Ranking antibody variants against a bacterial calcium-binding protein

A tyrosine reached by both antibody chains marks this site on a bacterial calcium-binding protein. It sits in a loop between helices, among acidic and nonpolar neighbors. Every structure and binding effect described here, however reasonable, was computed rather than measured.

Target: MSSEIEDRISMEIIVDCYEPEEVAMGWYYYLESKLNFPFIAASTVGKSELTIIGLADEEDCLSHMYVLVDLNGDDEFLFPLENIAPINATAEESQAIADWKYWVFKLGGL

Starting antibody Fv: VH: QITLKESGPTLVKPTQTLTLTCSFSGFSGSVEGMSVGWIRQPPGKALEWLALISMLSNEYHTTSLKTRLTISKDTSKNQVVLTMTNMDPVDTATYYCARLFPSAVSGSVMFGIWGQGTTVTVSS VL: ELVLTQPPSVSAAPGQKVTISCSGSSSNFGDYYISWYQQLPGTAPKLLIYDNNKRFSGIPDRFSGSKSGTSATLGITGLQTGDEADYYCGTLDKSLRTYVFGGGTELTVL

Computed backbone of the complex, before any changes:
Amino acid sequence: MSSEIEDRISMEIIVDCYEPEEVAMGWYYYLESKLNFPFIAASTVGKSELTIIGLADEEDCLSHMYVLVDLNGDDEFLFPLENIAPINATAEESQAIADWKYWVFKLGGL
Amino acid sequence: QITLKESGPTLVKPTQTLTLTCSFSGFSGSVEGMSVGWIRQPPGKALEWLALISMLSNEYHTTSLKTRLTISKDTSKNQVVLTMTNMDPVDTATYYCARLFPSAVSGSVMFGIWGQGTTVTVSS
Amino acid sequence: ELVLTQPPSVSAAPGQKVTISCSGSSSNFGDYYISWYQQLPGTAPKLLIYDNNKRFSGIPDRFSGSKSGTSATLGITGLQTGDEADYYCGTLDKSLRTYVFGGGTELTVL
Repeated sequence: MSSEIEDRISMEIIVDCYEPEEVAMGWYYYLESKLNFPFIAASTVGKSELTIIGLADEEDCLSHMYVLVDLNGDDEFLFPLENIAPINATAEESQAIADWKYWVFKLGGL
Repeated sequence: QITLKESGPTLVKPTQTLTLTCSFSGFSGSVEGMSVGWIRQPPGKALEWLALISMLSNEYHTTSLKTRLTISKDTSKNQVVLTMTNMDPVDTATYYCARLFPSAVSGSVMFGIWGQGTTVTVSS
Repeated sequence: ELVLTQPPSVSAAPGQKVTISCSGSSSNFGDYYISWYQQLPGTAPKLLIYDNNKRFSGIPDRFSGSKSGTSATLGITGLQTGDEADYYCGTLDKSLRTYVFGGGTELTVL
């Protein structure tokens, strides 16, 4: 279980990464390829339901992964990816978010 | 599953420039995001790491040869290219390309997938 | 610069155990993470072990790695004639951002 996630991180998610900035981009491209926007998620740090409309721009994700939360259709704000739980996610989407949570909470993050 | 293959001349004269390419099969993506190292092995001798081009195309070279080595990505041919100037008979070796993997736990790096190698002889 | 030193050769009988050592020239060798590569005659190297003791995908558990503060060790149990090969340790020299291989060890199965 934990070694399966660690193997996926090394062999798929951050494969080819040599420098810390590259590790961040490895995660960014992996999450971008696995997540389908928009989707609804629960906040894990409150009781809010959030509309997730994308990943933040690459330049905002050089040290952490953020999602864009829609605010009233006109505004948006950055929210840490590890602090959401998607509602009705596919297995692929759920695994991608679980991989990121493992990276942050078990391996210390970026 | 990805496979790496080295290509280039088998015979080079002293002082000439060697150009080797690393090609990829079983892979539908772009070389732009790939990190590839080059390692050589003279006949009967140890492996010697030469160079690496990283995911973001930063170049790294072994200290003793850095003025002679250039490594690049050719996106039009989807290849990684190693160039080594001023070849000498002591540079006779088998040359390998290999794909880089970092450890999720330690952040250290290793070469997990290797090409079959191509032998280059430097002789008059 | 980091130099990795291995014995030139080792030998053991089929079915026995052998160990191959790798020591570093740096006083901070304990901070390095060692990989082990197998090179069968006439073939390219193959990754066996990384992070001192973690087996790469598809590597049988009779190959093992360990590291003390002074050296790293590759262990091979249940020796087979197909294990006759050259074995290399390798690591990233973090200060120079260059990769280093040991001098190699020739294993003979007698």

Heavy- and light-chain residues carry the prefixes H: and L:, and target residues have none. Numbering is sequential along each chain. Each design was made from, and compared with, the best so far, called the incumbent.

H:Ser103Arg, in CDR-H3, was predicted to be strongly deleterious. The serine had only grazed Ser10 and Ile14, and the arginine design could not be placed reliably on the target. A long side chain may not have fitted so near the helix.

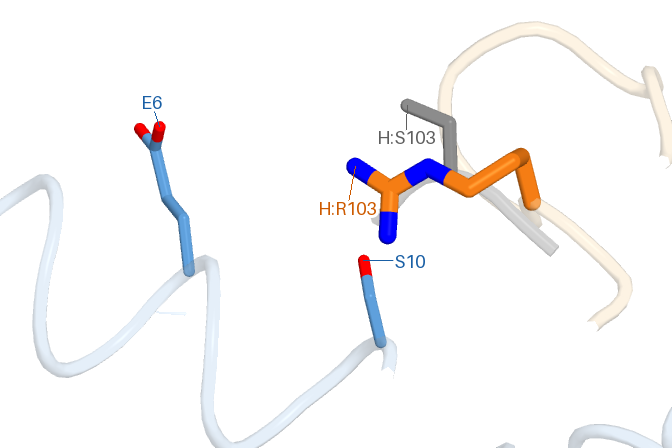
H:Ser103Arg is overlaid on the earlier pose near Glu6 and Ser10, with the old side chain gray, the new one orange and target residues blue. Throughout, dashed lines are the polar contacts of just the one model drawn; the text follows the consensus of the predictions, so the two can differ.

H:Leu56Tyr, in CDR-H2, gave a far poorer predicted binder. Leucine had rested against Glu21 and Glu22, its backbone hydrogen-bonded to Glu22. With tyrosine, no convincing complex emerged, perhaps because the ring crowded this helix.

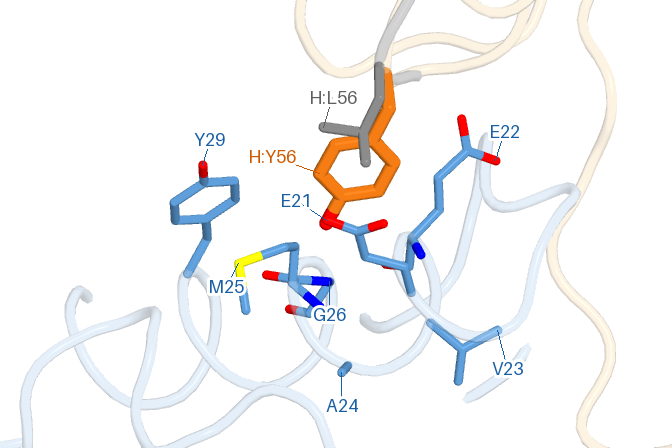
H:Leu56Tyr is overlaid on the earlier pose beside Glu21, Glu22 and Met25.

With H:Gly33Arg, in CDR-H1, predicted affinity increased greatly. Glycine had scarcely reached Asp16, whereas arginine lay against Tyr29. Elsewhere, H:Met55 gained contact with Cys17 and H:Arg99 with Val15, while H:Leu56 left Glu21. Arginine probably helped by covering an aromatic surface and bringing positive charge to an acidic site. This design became the incumbent.

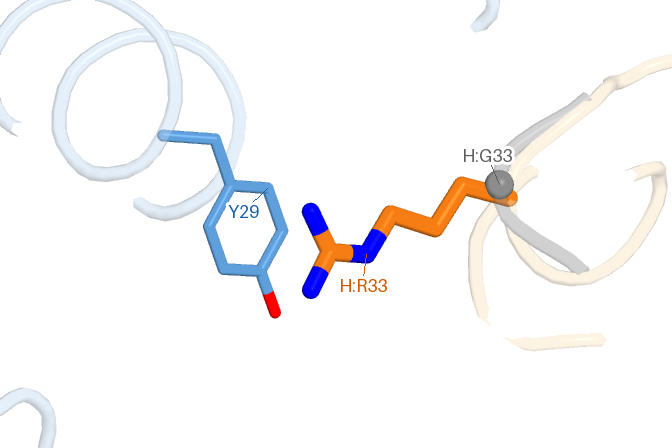
H:Gly33Arg is shown with Tyr29.

H:Phe101Met, in CDR-H3, was predicted to weaken binding. The phenyl ring had packed against Met11 and Val15, but methionine only brushed these and Ser10. This nonpolar patch appeared to prefer a broad, rigid ring to a flexible chain.

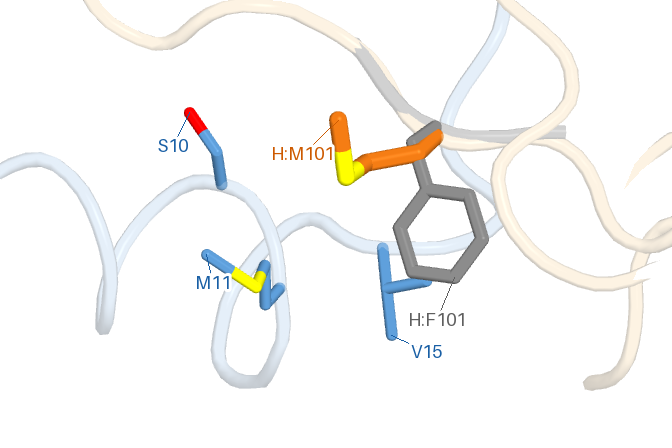
H:Phe101Met is shown with Ser10, Met11 and Val15.

H:Ser35Gln, in CDR-H1, was predicted to destabilize the complex severely. Serine had sat against Asp16 and hydrogen-bonded to it through the backbone. The glutamine design had no dependable binding geometry, suggesting too little room for a longer side chain.

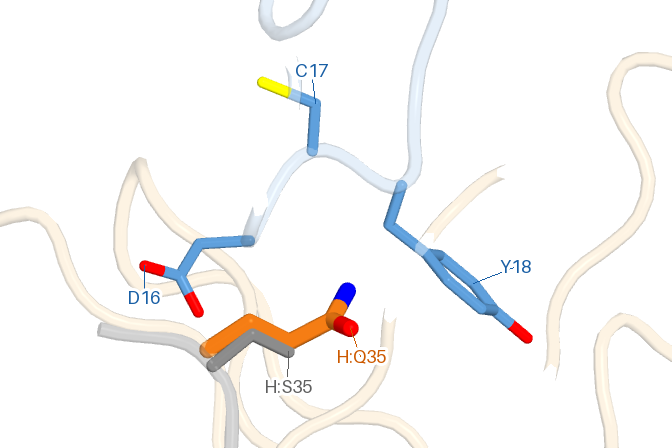
H:Ser35Gln is shown with Asp16, Cys17 and Tyr18.

Predicted affinity decreased sharply with H:Ser103Lys. In the incumbent, serine made only glancing contact with Ser10, yet lysine, like arginine earlier, left the antibody's placement uncertain. Both residues are long and positive, so either size or charge could have been responsible.

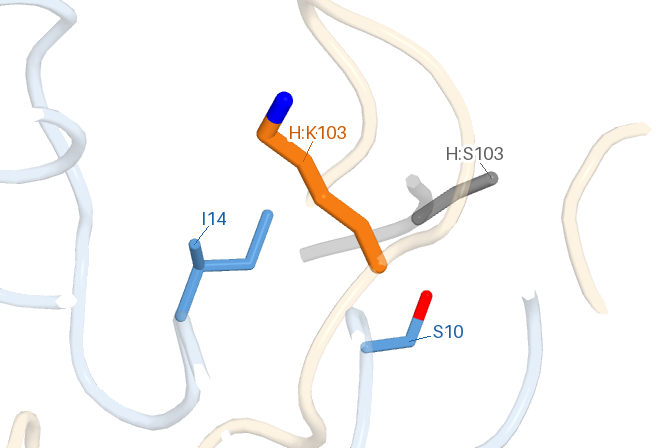
H:Ser103Lys is overlaid on the earlier pose near Ser10 and Ile14.

H:Pro102Lys, one position earlier in CDR-H3, produced a better predicted binder. Proline had contacted Ile14 and Val15, with a backbone hydrogen bond to Ser10. Of these, lysine kept only Ile14, but it extended to Cys17 and Val23. H:Leu100 also settled against Asp16, while H:Arg99 lost Val15. Lysine's reach, and its charge near an acidic loop, plausibly outweighed the losses. The change joined H:Gly33Arg in the incumbent.

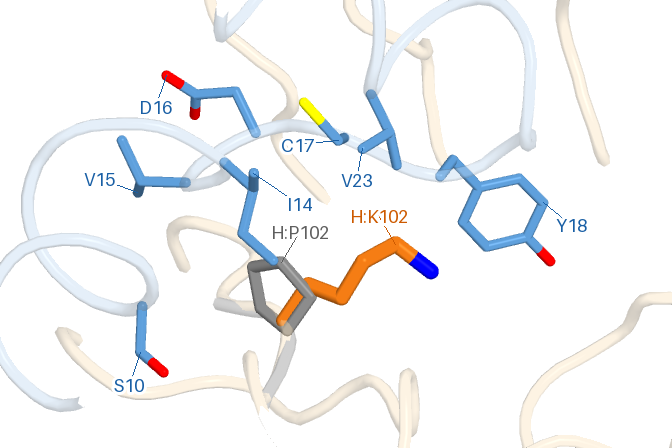
H:Pro102Lys is shown with Ser10, the loop from Ile14 to Tyr18, and Val23.

H:Arg99Tyr, also in CDR-H3, was predicted to weaken binding greatly. Arginine had formed a salt bridge with Asp16. Tyrosine hydrogen-bonded to that aspartate and packed against it and Val15, but H:Leu100 lost both its packing and its backbone-to-backbone hydrogen bond with Asp16. A neutral hydrogen bond apparently could not replace the charge pair, and the ring may have displaced its neighbor.

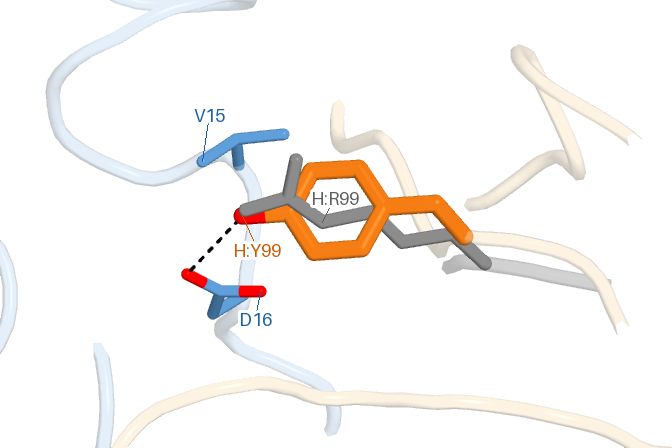
H:Arg99Tyr is shown with Val15 and Asp16.

H:Arg99Val was predicted to be highly deleterious. No trustworthy bound arrangement was found. Short and uncharged, valine could not reproduce the salt bridge to Asp16, a likely cause of the decline.

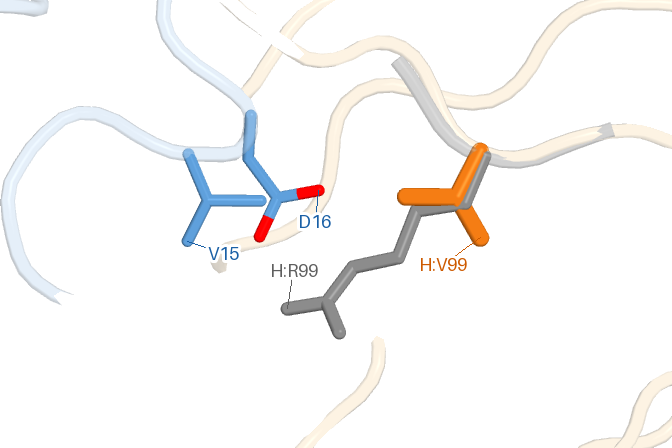
H:Arg99Val is overlaid on the earlier pose near Val15 and Asp16.

H:Arg99Lys was predicted to be neutral. Lysine preserved the salt bridge to Asp16. Around it, H:Met55 and H:Leu100 lost backbone hydrogen bonds, H:Lys102 traded Val23 for Val15, and H:Ala104 gained packing against Ser10. Because the H:Leu100 bond vanished here without evident cost, missing charge seemed the better explanation for the tyrosine and valine results. The incumbent kept arginine.

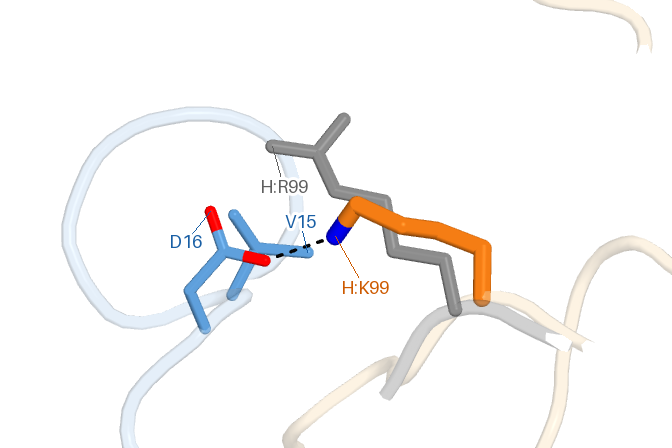
H:Arg99Lys is shown with Val15 and Asp16.

H:Met55Phe, in CDR-H2, yielded a poorer predicted binder. Methionine had touched Asp16, Cys17, Glu22, Met25 and Tyr29, with a backbone hydrogen bond to Glu22. Phenylalanine retained all of these, adding contact with Gly26 and a backbone-to-backbone hydrogen bond with Asp16. The contacts did not explain the decline.

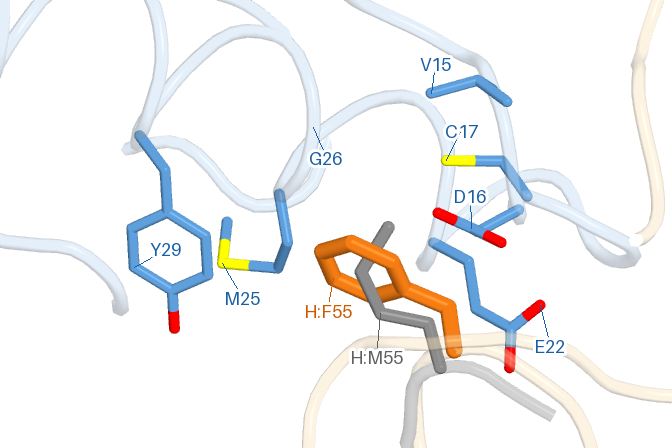
H:Met55Phe is shown with Asp16, Cys17, Glu22, Met25, Gly26 and Tyr29.

H:Leu56Gly left predicted affinity about the same. Glycine gave up leucine's packing against Glu22 but kept the backbone hydrogen bond, while a few contacts shifted elsewhere. Together with the tyrosine result at this position, this suggested that the side chain contributed little but could get in the way. Leucine stayed in the incumbent.

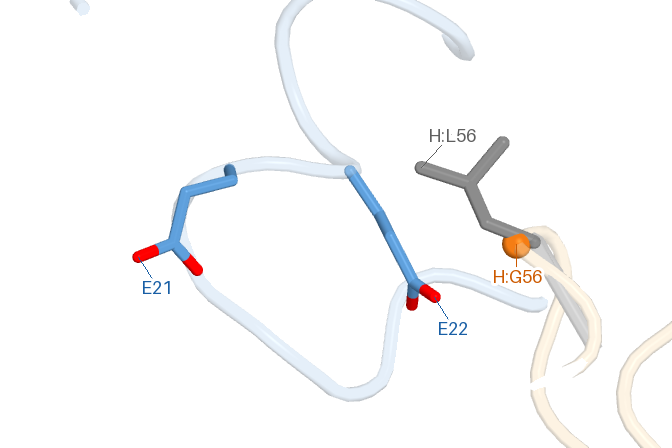
H:Leu56Gly is shown with Glu21 and Glu22.

L:Leu92Glu, in CDR-L3, was predicted to strengthen binding. Leucine had simply leaned on Tyr18, whereas glutamate held that contact and added a hydrogen bond. H:Arg99 regained Val15 and L:Tyr50 met Met11, while packing was lost between H:Met55 and Cys17, H:Tyr60 and Glu19, and H:Leu100 and Asp16. An acceptor for the tyrosine hydroxyl probably accounted for the gain, despite adding negative charge near an acidic target. This design became the incumbent.

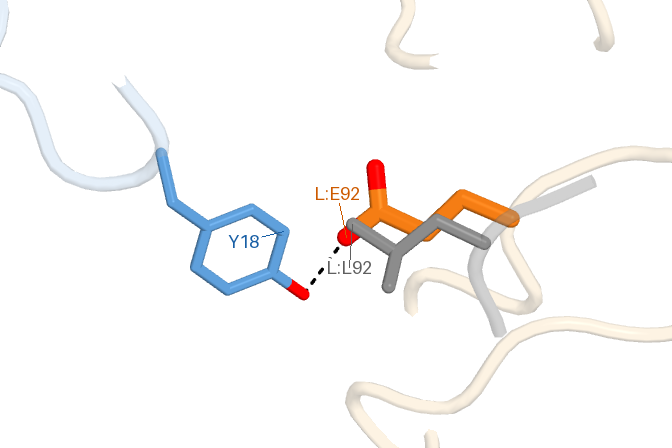
L:Leu92Glu is shown with Tyr18.

The predicted effect of H:Tyr60His, in CDR-H2, was neutral. Like tyrosine, histidine lay against Tyr18 and hydrogen-bonded to Glu19, so either polar ring seemed adequate. New hydrogen bonds from H:Ser35 and H:Met55 to Asp16 brought no clear advantage, and the incumbent stood.

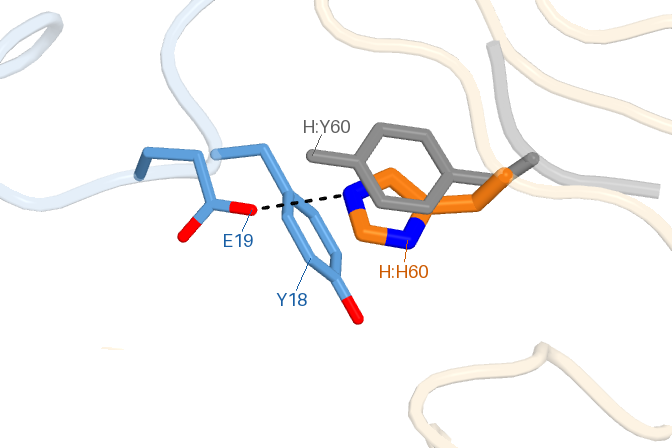
H:Tyr60His is shown with Tyr18 and Glu19.

H:Ala104His, in CDR-H3, was predicted to destabilize the complex greatly. Alanine had nestled against Ile9, its backbone hydrogen-bonded to Ser10. Histidine exchanged these for packing and a hydrogen bond with Glu6. Although H:Met55 gained contacts, H:Val105 lost Glu6, L:Tyr50 lost Met11, and H:Leu100 lost its backbone bond to Asp16. The larger ring may have pushed CDR-H3 out of its seat on the helix.

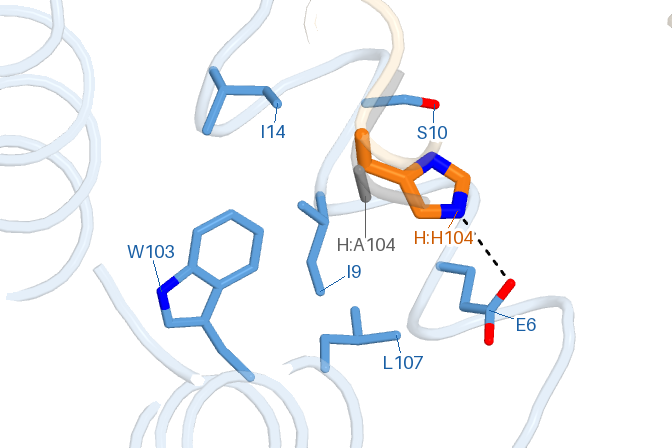
H:Ala104His is shown with Glu6, Ile9, Ser10, Ile14, Trp103 and Leu107 of the target.

The best design overall combined H:Gly33Arg, H:Pro102Lys and L:Leu92Glu, and was a far better predicted binder than the starting antibody.

Final antibody Fv: VH: QITLKESGPTLVKPTQTLTLTCSFSGFSGSVERMSVGWIRQPPGKALEWLALISMLSNEYHTTSLKTRLTISKDTSKNQVVLTMTNMDPVDTATYYCARLFKSAVSGSVMFGIWGQGTTVTVSS VL: ELVLTQPPSVSAAPGQKVTISCSGSSSNFGDYYISWYQQLPGTAPKLLIYDNNKRFSGIPDRFSGSKSGTSATLGITGLQTGDEADYYCGTEDKSLRTYVFGGGTELTVL

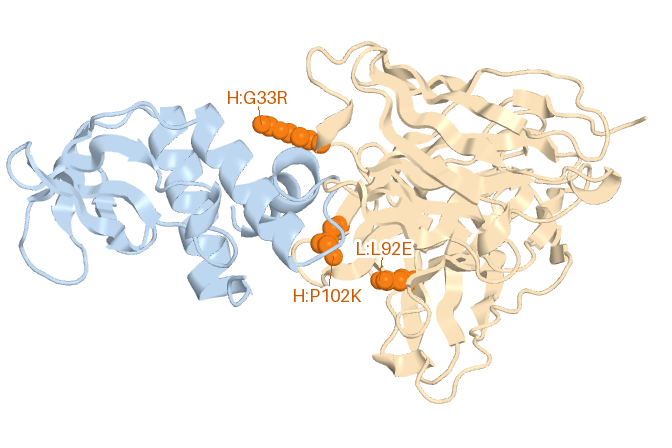
The whole final complex is shown with the target pale blue, the antibody pale orange and the side chains that differ from the start as orange spheres.

The predictions favored a binder built around the target's loop from Ile14 to Glu19. Asp16 called for a positive partner at H:99, either arginine or lysine. Tyr18 was best served by a hydrogen-bonding glutamate at L:92, with a polar ring at H:60 also reaching Glu19. Long, basic side chains were preferred at H:33, against Tyr29, and at H:102, along the loop toward Val23. Phenylalanine at H:101 suited the nonpolar patch of Met11 and Val15, whereas methionine was preferred to phenylalanine at H:55.

The predictions also favored keeping H:Ser35, H:Ser103 and H:Ala104 small. The changes to avoid were long or bulky residues at those positions, tyrosine at H:56, and removal of the positive charge facing Asp16.